# Editing a nanobody against a HEPN domain-containing protein

The target is a HEPN domain-containing protein from Betaproteobacteria.

Target sequence: MKSALDLARRYLELADRDIVAFSKMKDDPDFHATTTCFHAQQGIEKCLKAVLVLHGIAFRKTHDLDELVDLLIARQIPHPFESTTLSVMNPYAVLLRYEDIEFAGVTPAEADKIVALVRRWAGEVVK

Starting nanobody, numbered sequentially along the chain: DVQLVESGGGLVQAGGSLGLSCAASGTIYRPNAMGWYRQAPGKQREMVATSFSNGSTIYADSAKGRFTISRDNAKNTVYLQMNSLKPEDTAVYYCNYMDASTGDPEGEYWGQGTQVTVSS

All structures and binding effects described here come from computation, and none has been measured.

## Y29R + F52H

The nanobody's Tyr29, in CDR1, rests against target Arg60 and forms a backbone hydrogen bond with it. Phe52, in CDR2, covers the target's Pro91, Val94, Leu95, Tyr98 and Phe103.

This mutant is predicted to diminish binding sharply, and no reliable pose emerges. A positive charge beside Arg60 and a polar ring on a hydrophobic patch are both plausible liabilities, but their effects cannot be separated.

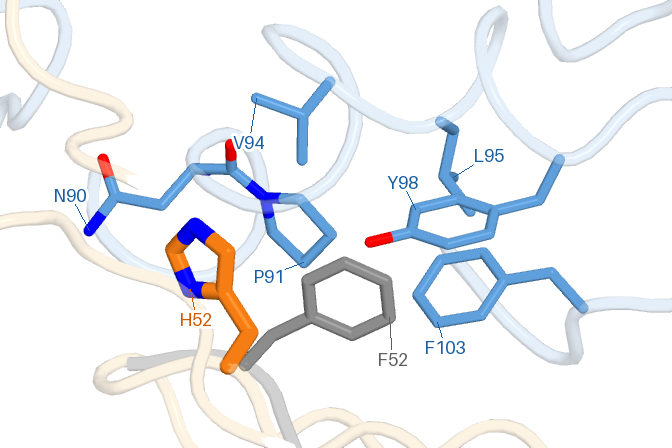
F52H beside target Pro91, Val94, Leu95, Tyr98 and Phe103, with the old side chain gray, the new one orange and target residues blue. Each close-up shows one of several predicted models, with close polar atoms joined by dashes; a bond that most other predictions lack is treated as absent in the text.

## F52M + N54Y

Phe52 is edited along with its CDR2 neighbor Asn54, which touches target Ser87 and Pro91 and hydrogen-bonds to the Ser87 backbone.

By the score, the pair is far inferior to the starting design, and its placement is uncertain. Methionine is hydrophobic but lacks a flat ring, while tyrosine may be too long to replace asparagine's hydrogen bond. Either could be responsible.

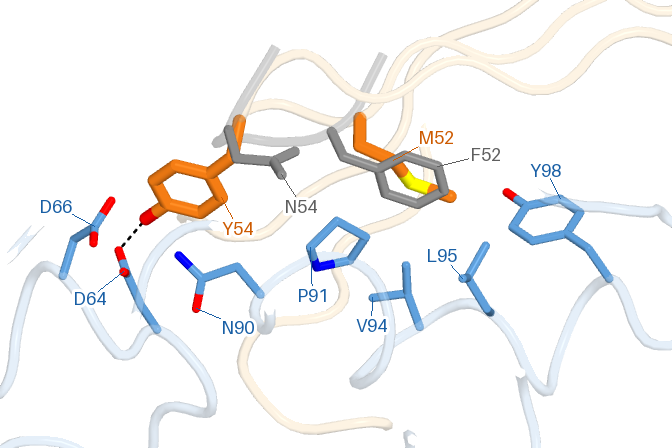
F52M + N54Y near target Asn90, Pro91, Val94, Leu95 and Tyr98.

## R30Q + N54S

Arg30 of CDR1 lies against target Asp64 and Glu67 and forms a salt bridge with Asp70. Asn54 again starts from its contacts with target Ser87 and Pro91.

The change is computed to be strongly unfavorable, with no dependable complex to inspect. Glutamine gives up the charge that complements this acidic cluster, and serine may be too short to reach Ser87. The starting sequence remains the working design.

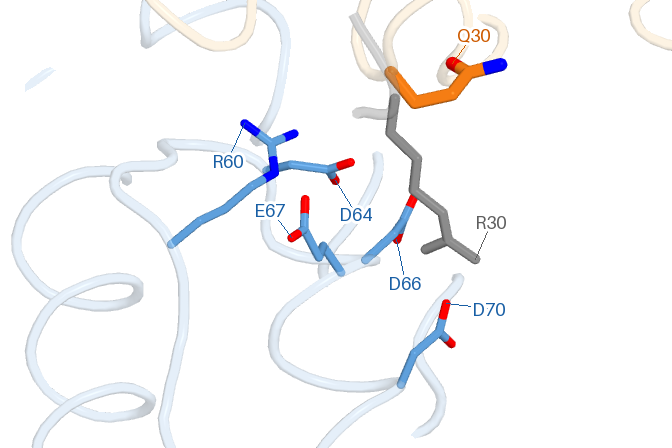
R30Q with target Asp64, Asp66, Glu67 and Asp70.

## T102Y + E106D

Both positions are in CDR3. Thr102 only grazes target His63, and Glu106 has no lasting contact.

Together, the edits are predicted to boost binding, and both enter the working design. Tyr102 meets target Phe38 and Leu96, and its backbone hydrogen-bonds to that of Ala93. Asp106 forms a salt bridge with target Lys61. Elsewhere, the nanobody's Thr50 gains contact with target Tyr98, and its Ser101 with target His63 and Arg97. Added aromatic surface and a better-placed charge could each contribute.

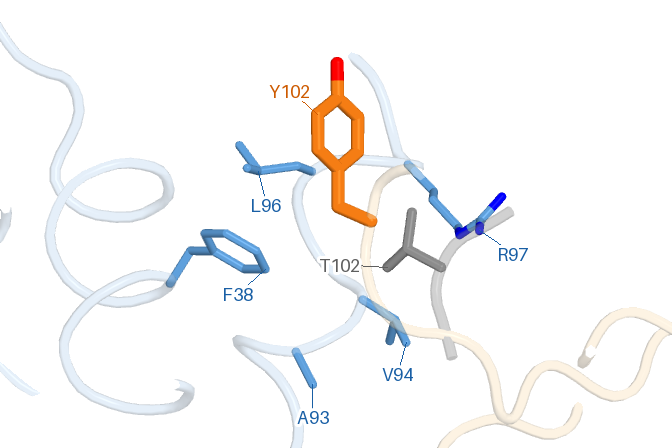
T102Y among target Phe38, Ala93, Val94, Leu96 and Arg97.

## S101K + Y102S

In CDR3, Ser101 sits against target His63 and makes backbone hydrogen bonds with His63 and Arg97. Tyr102 has its new contacts with target Phe38, Ala93 and Leu96.

This mutant is inferior to the working design by the score. Lys101 finds no stable partner, Ser102 just brushes target Val94, and Tyr29 loses its hydrogen bond to target Arg60. Removing the ring probably costs packing, and lysine may be unwelcome near the target's basic residues.

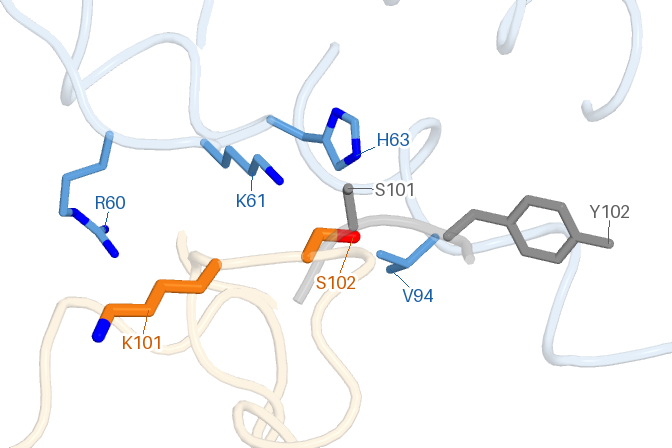
S101K + Y102S near target Arg60, Lys61, His63 and Val94.

## I58F

Ile58 of CDR2 nestles against target Tyr98 and Ile101.

The swap is predicted to diminish binding greatly, and the mutant has no trustworthy pose. Since both side chains are hydrophobic, shape is the likely issue: a rigid ring may not fit where branched isoleucine does.

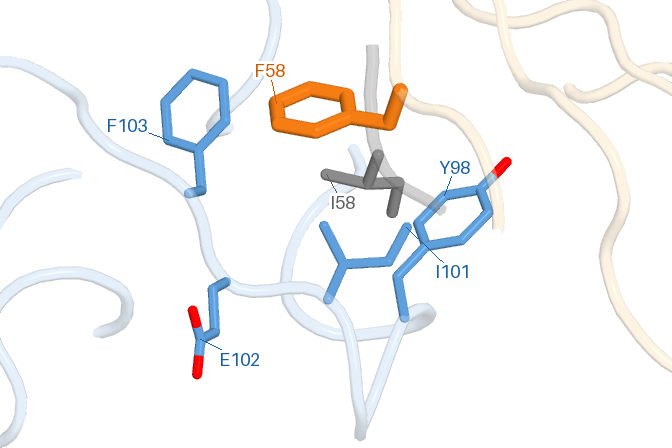
I58F next to target Tyr98, Ile101, Glu102 and Phe103.

## Y29H + D104R

In the working design, Tyr29 touches target Glu67 and keeps its backbone hydrogen bond with Arg60. Asp104 of CDR3 has a salt bridge to target Lys61 and a backbone hydrogen bond with Arg97.

The combination is computed to be highly unfavorable and yields no convincing pose. Reversing the charge at 104 probably turns attraction to Lys61 into repulsion, though the smaller ring at 29 may also matter.

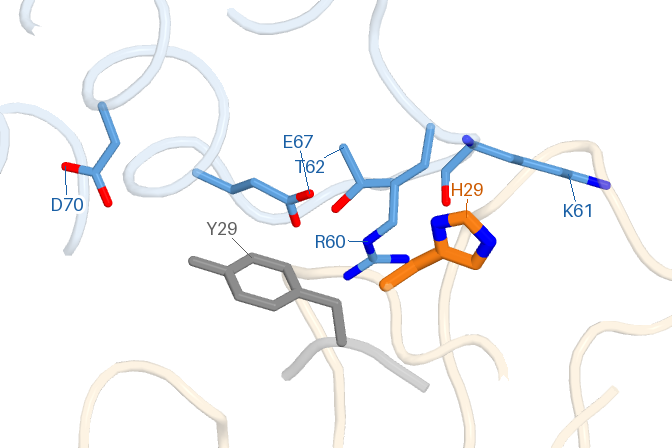
Y29H near target Arg60, Lys61, Thr62 and Glu67.

## A100F

Ala100 of CDR3 makes only glancing contact with target His63, Ala93, Val94 and Arg97.

Phenylalanine here is computed to be favorable and joins the working design. It presses against target His63, Asp64, Asn90, Ala93 and Val94, with a backbone-to-backbone hydrogen bond to His63. The ring seems to fill space that alanine leaves empty.

Other contacts adjust too. Arg30 gains a salt bridge to target Glu67, and Ile58 reaches target Leu95. The nanobody's Asn32 trades target Asn90 and Val94 for a hydrogen bond to Asp64, while Tyr29 loses its bond to target Arg60.

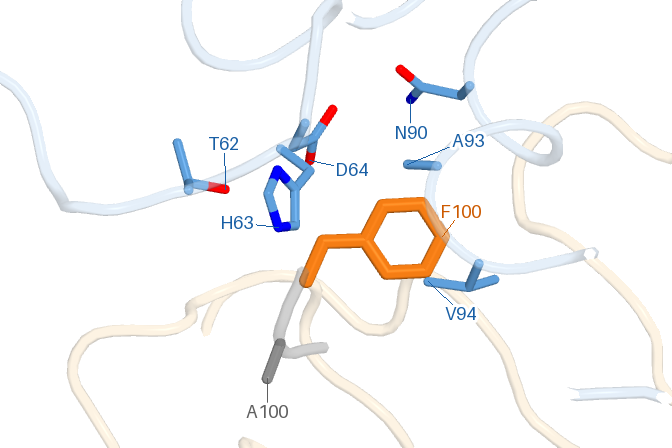
A100F with target His63, Asp64, Asn90, Ala93 and Val94.

## P31W + G103A

Pro31 of CDR1 has no persistent contact, and Gly103 of CDR3 only skims target Lys61.

The score places this mutant far below the working design. Trp31 reaches target Asp64, Asn90 and Pro91, and Ala103 touches target His63. However, Arg30 loses its packing and salt bridge with target Glu67, and Asn32 its hydrogen bond to Asp64. Tryptophan may displace its neighbors, or alanine may restrict a turn that needs glycine.

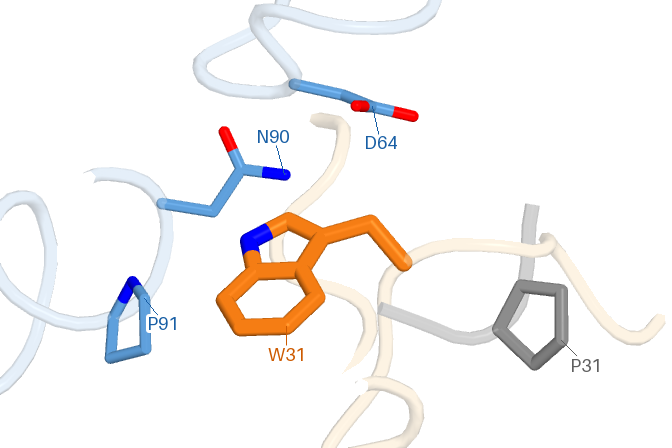
P31W beside target Asp64, Asn90 and Pro91.

## N54P

Asn54 still touches target Ser87 and Pro91 and hydrogen-bonds to the Ser87 backbone.

Proline is predicted to diminish binding severely, leaving the pose unresolved. It cannot donate a hydrogen bond and may distort the CDR2 turn. Tyrosine and serine also appeared here in low-ranking mutants, consistent with a preference for asparagine, though only proline is tested alone.

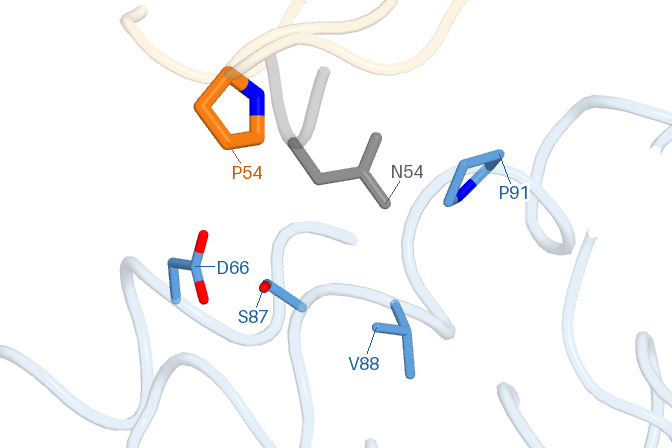
N54P near target Asp66, Ser87, Val88 and Pro91.

## P31W

Pro31, which has no regular target partner, is now edited by itself.

The edit is computed to be unfavorable. Trp31 contacts only target Asp64, while Arg30 loses its salt bridges to target Asp64 and Glu67. A new hydrogen bond from Ser101 to target Arg60 apparently does not compensate. The penalty is smaller than for P31W + G103A, suggesting that Ala103 adds a cost in that pair.

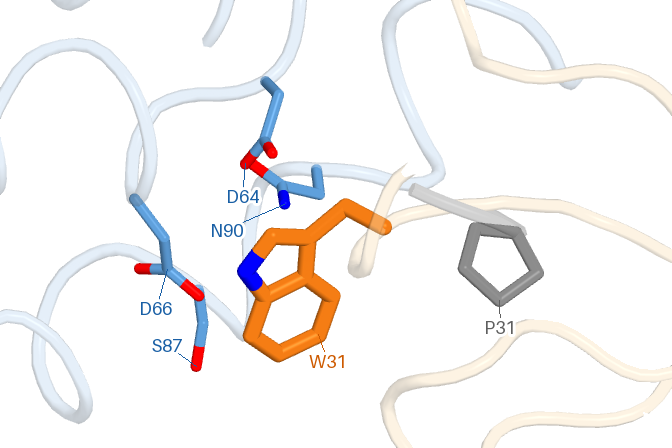
P31W with target Asp64, Asp66, Ser87 and Asn90.

## T57P

Thr57 of CDR2 lies at the edge of the interface, in faint contact with target Phe103.

This mutant is much inferior by the score, and cannot be placed with confidence. So slight a contact does not explain the result. Proline may alter the backbone between Ser56 and Ile58, although that remains a guess.

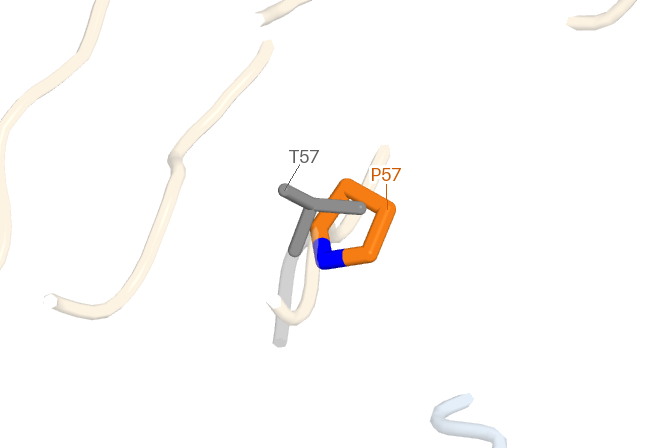
T57P, with no target residue close enough to be drawn.

## Y29N

Tyr29 currently leans on target Arg60 and Glu67.

A large drop in binding is predicted, again without a credible pose. Asparagine probably offers too little surface to those long side chains. The earlier arginine and histidine mutants also fit a preference for tyrosine, though each carried a second edit.

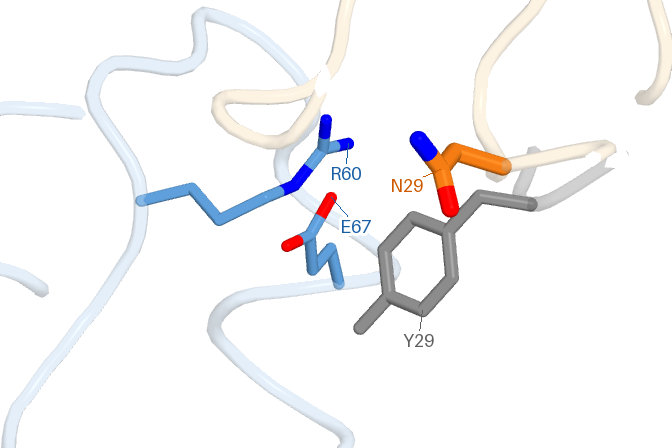
Y29N beside target Arg60 and Glu67.

## P31W + T57P

Two edits already tried singly are combined. Pro31 starts with no steady contact, and Thr57 with a light touch on target Phe103.

The pair is predicted to boost binding and becomes the working design, although each edit alone is computed to be unfavorable. Trp31 now spreads over target Asp64, Asp66, Ser87, Asn90 and Pro91 and hydrogen-bonds to Asp66. Arg30 exchanges its salt bridges to target Asp64 and Glu67 for one to Asp66. Phe52 gains target Phe103, and Phe100 gains target Pro91.

Pro57 itself only brushes target Glu102 and Phe103, so its role is probably indirect. It may shift the nanobody into a position that accommodates tryptophan, but the contacts do not establish how.

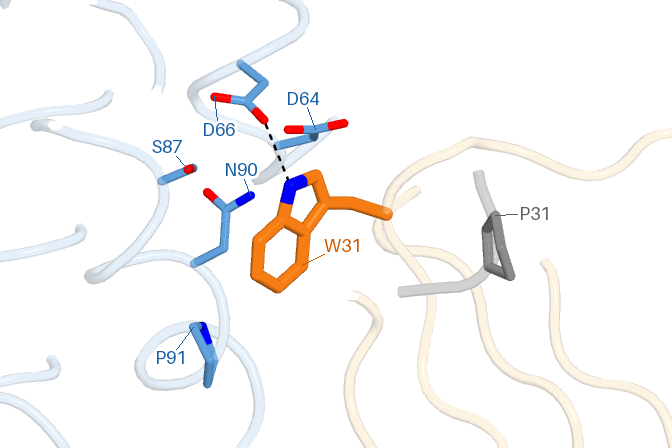
P31W among target Asp64, Asp66, Ser87, Asn90 and Pro91.

## F100A

This edit restores the original alanine. Phe100 now contacts target His63, Asp64, Asn90, Pro91 and Val94, with its backbone hydrogen bond to His63.

The reversal is computed to be strongly unfavorable. Ala100 retains just a trace of contact with target Val94. Trp31 loses its packing on target Asp66 and Ser87, and Arg30 switches from Asp66 back to Asp64. Ser101 picks up a backbone bond to target His63, apparently a poor substitute. Phe100 thus seems both to fill its own site and to help position CDR1.

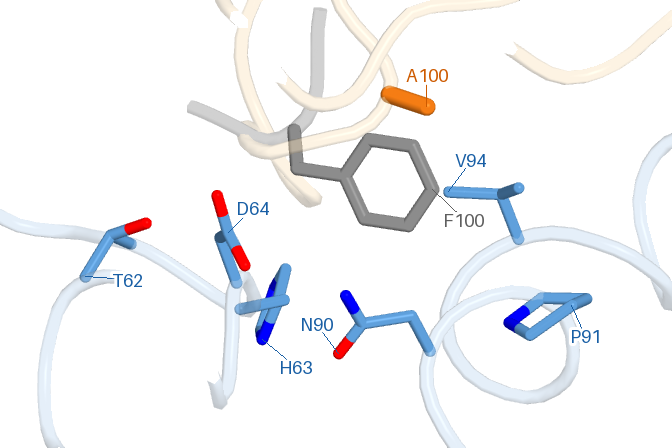
F100A with target His63, Asp64, Asn90, Pro91 and Val94.

## The resulting design and the target's preferences

The best design overall carries P31W + T57P + A100F + T102Y + E106D. It is far superior to the start by the score, and its interface is predicted with confidence.

Final sequence: DVQLVESGGGLVQAGGSLGLSCAASGTIYRWNAMGWYRQAPGKQREMVATSFSNGSPIYADSAKGRFTISRDNAKNTVYLQMNSLKPEDTAVYYCNYMDFSYGDPDGEYWGQGTQVTVSS

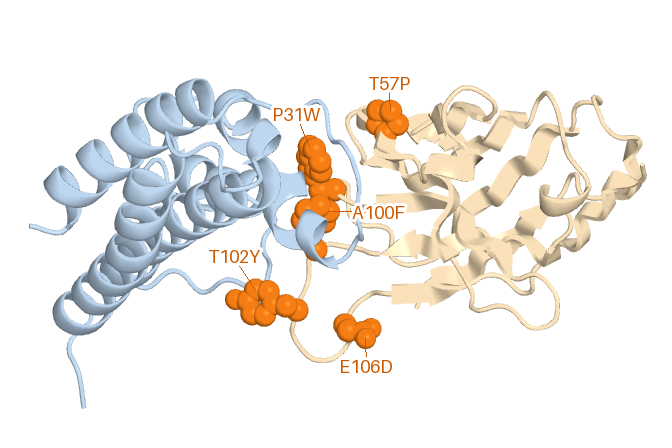
The whole final complex, with the target pale blue, the nanobody pale orange and side chains that differ from the start as orange spheres.

The predictions favor aromatic side chains on the target surface around Asp64, Asn90, Pro91 and Val94. Phe100 has the clearest support, since it is tested in both directions. Trp31 helps only in the company of Pro57. Alongside them, Phe52 and branched Ile58 cover the hydrophobic patch running from target Pro91 to Phe103. Tyr102 ends up on target Lys61, Thr62 and His63, with a hydrogen bond to Lys49, so its earlier contacts should not be treated as fixed.

Around this core, the modelled interface uses complementary charges. The nanobody's Arg30 pairs with target Asp66 and Asp70, its Glu108 with target Arg97, and its framework Lys64 with target Glu102. The predictions also favor keeping Tyr29 against target Arg60 and asparagine at 54, although Asn54 is not among the final contacts.

The edits to avoid are a small side chain at 100, phenylalanine at 58, asparagine at 29, proline at 54, and either P31W or T57P alone. Evidence from paired edits also argues, less firmly, against replacing Phe52 or Gly103, neutralizing Arg30, shrinking Tyr102, or putting positive charges at 101 and 104.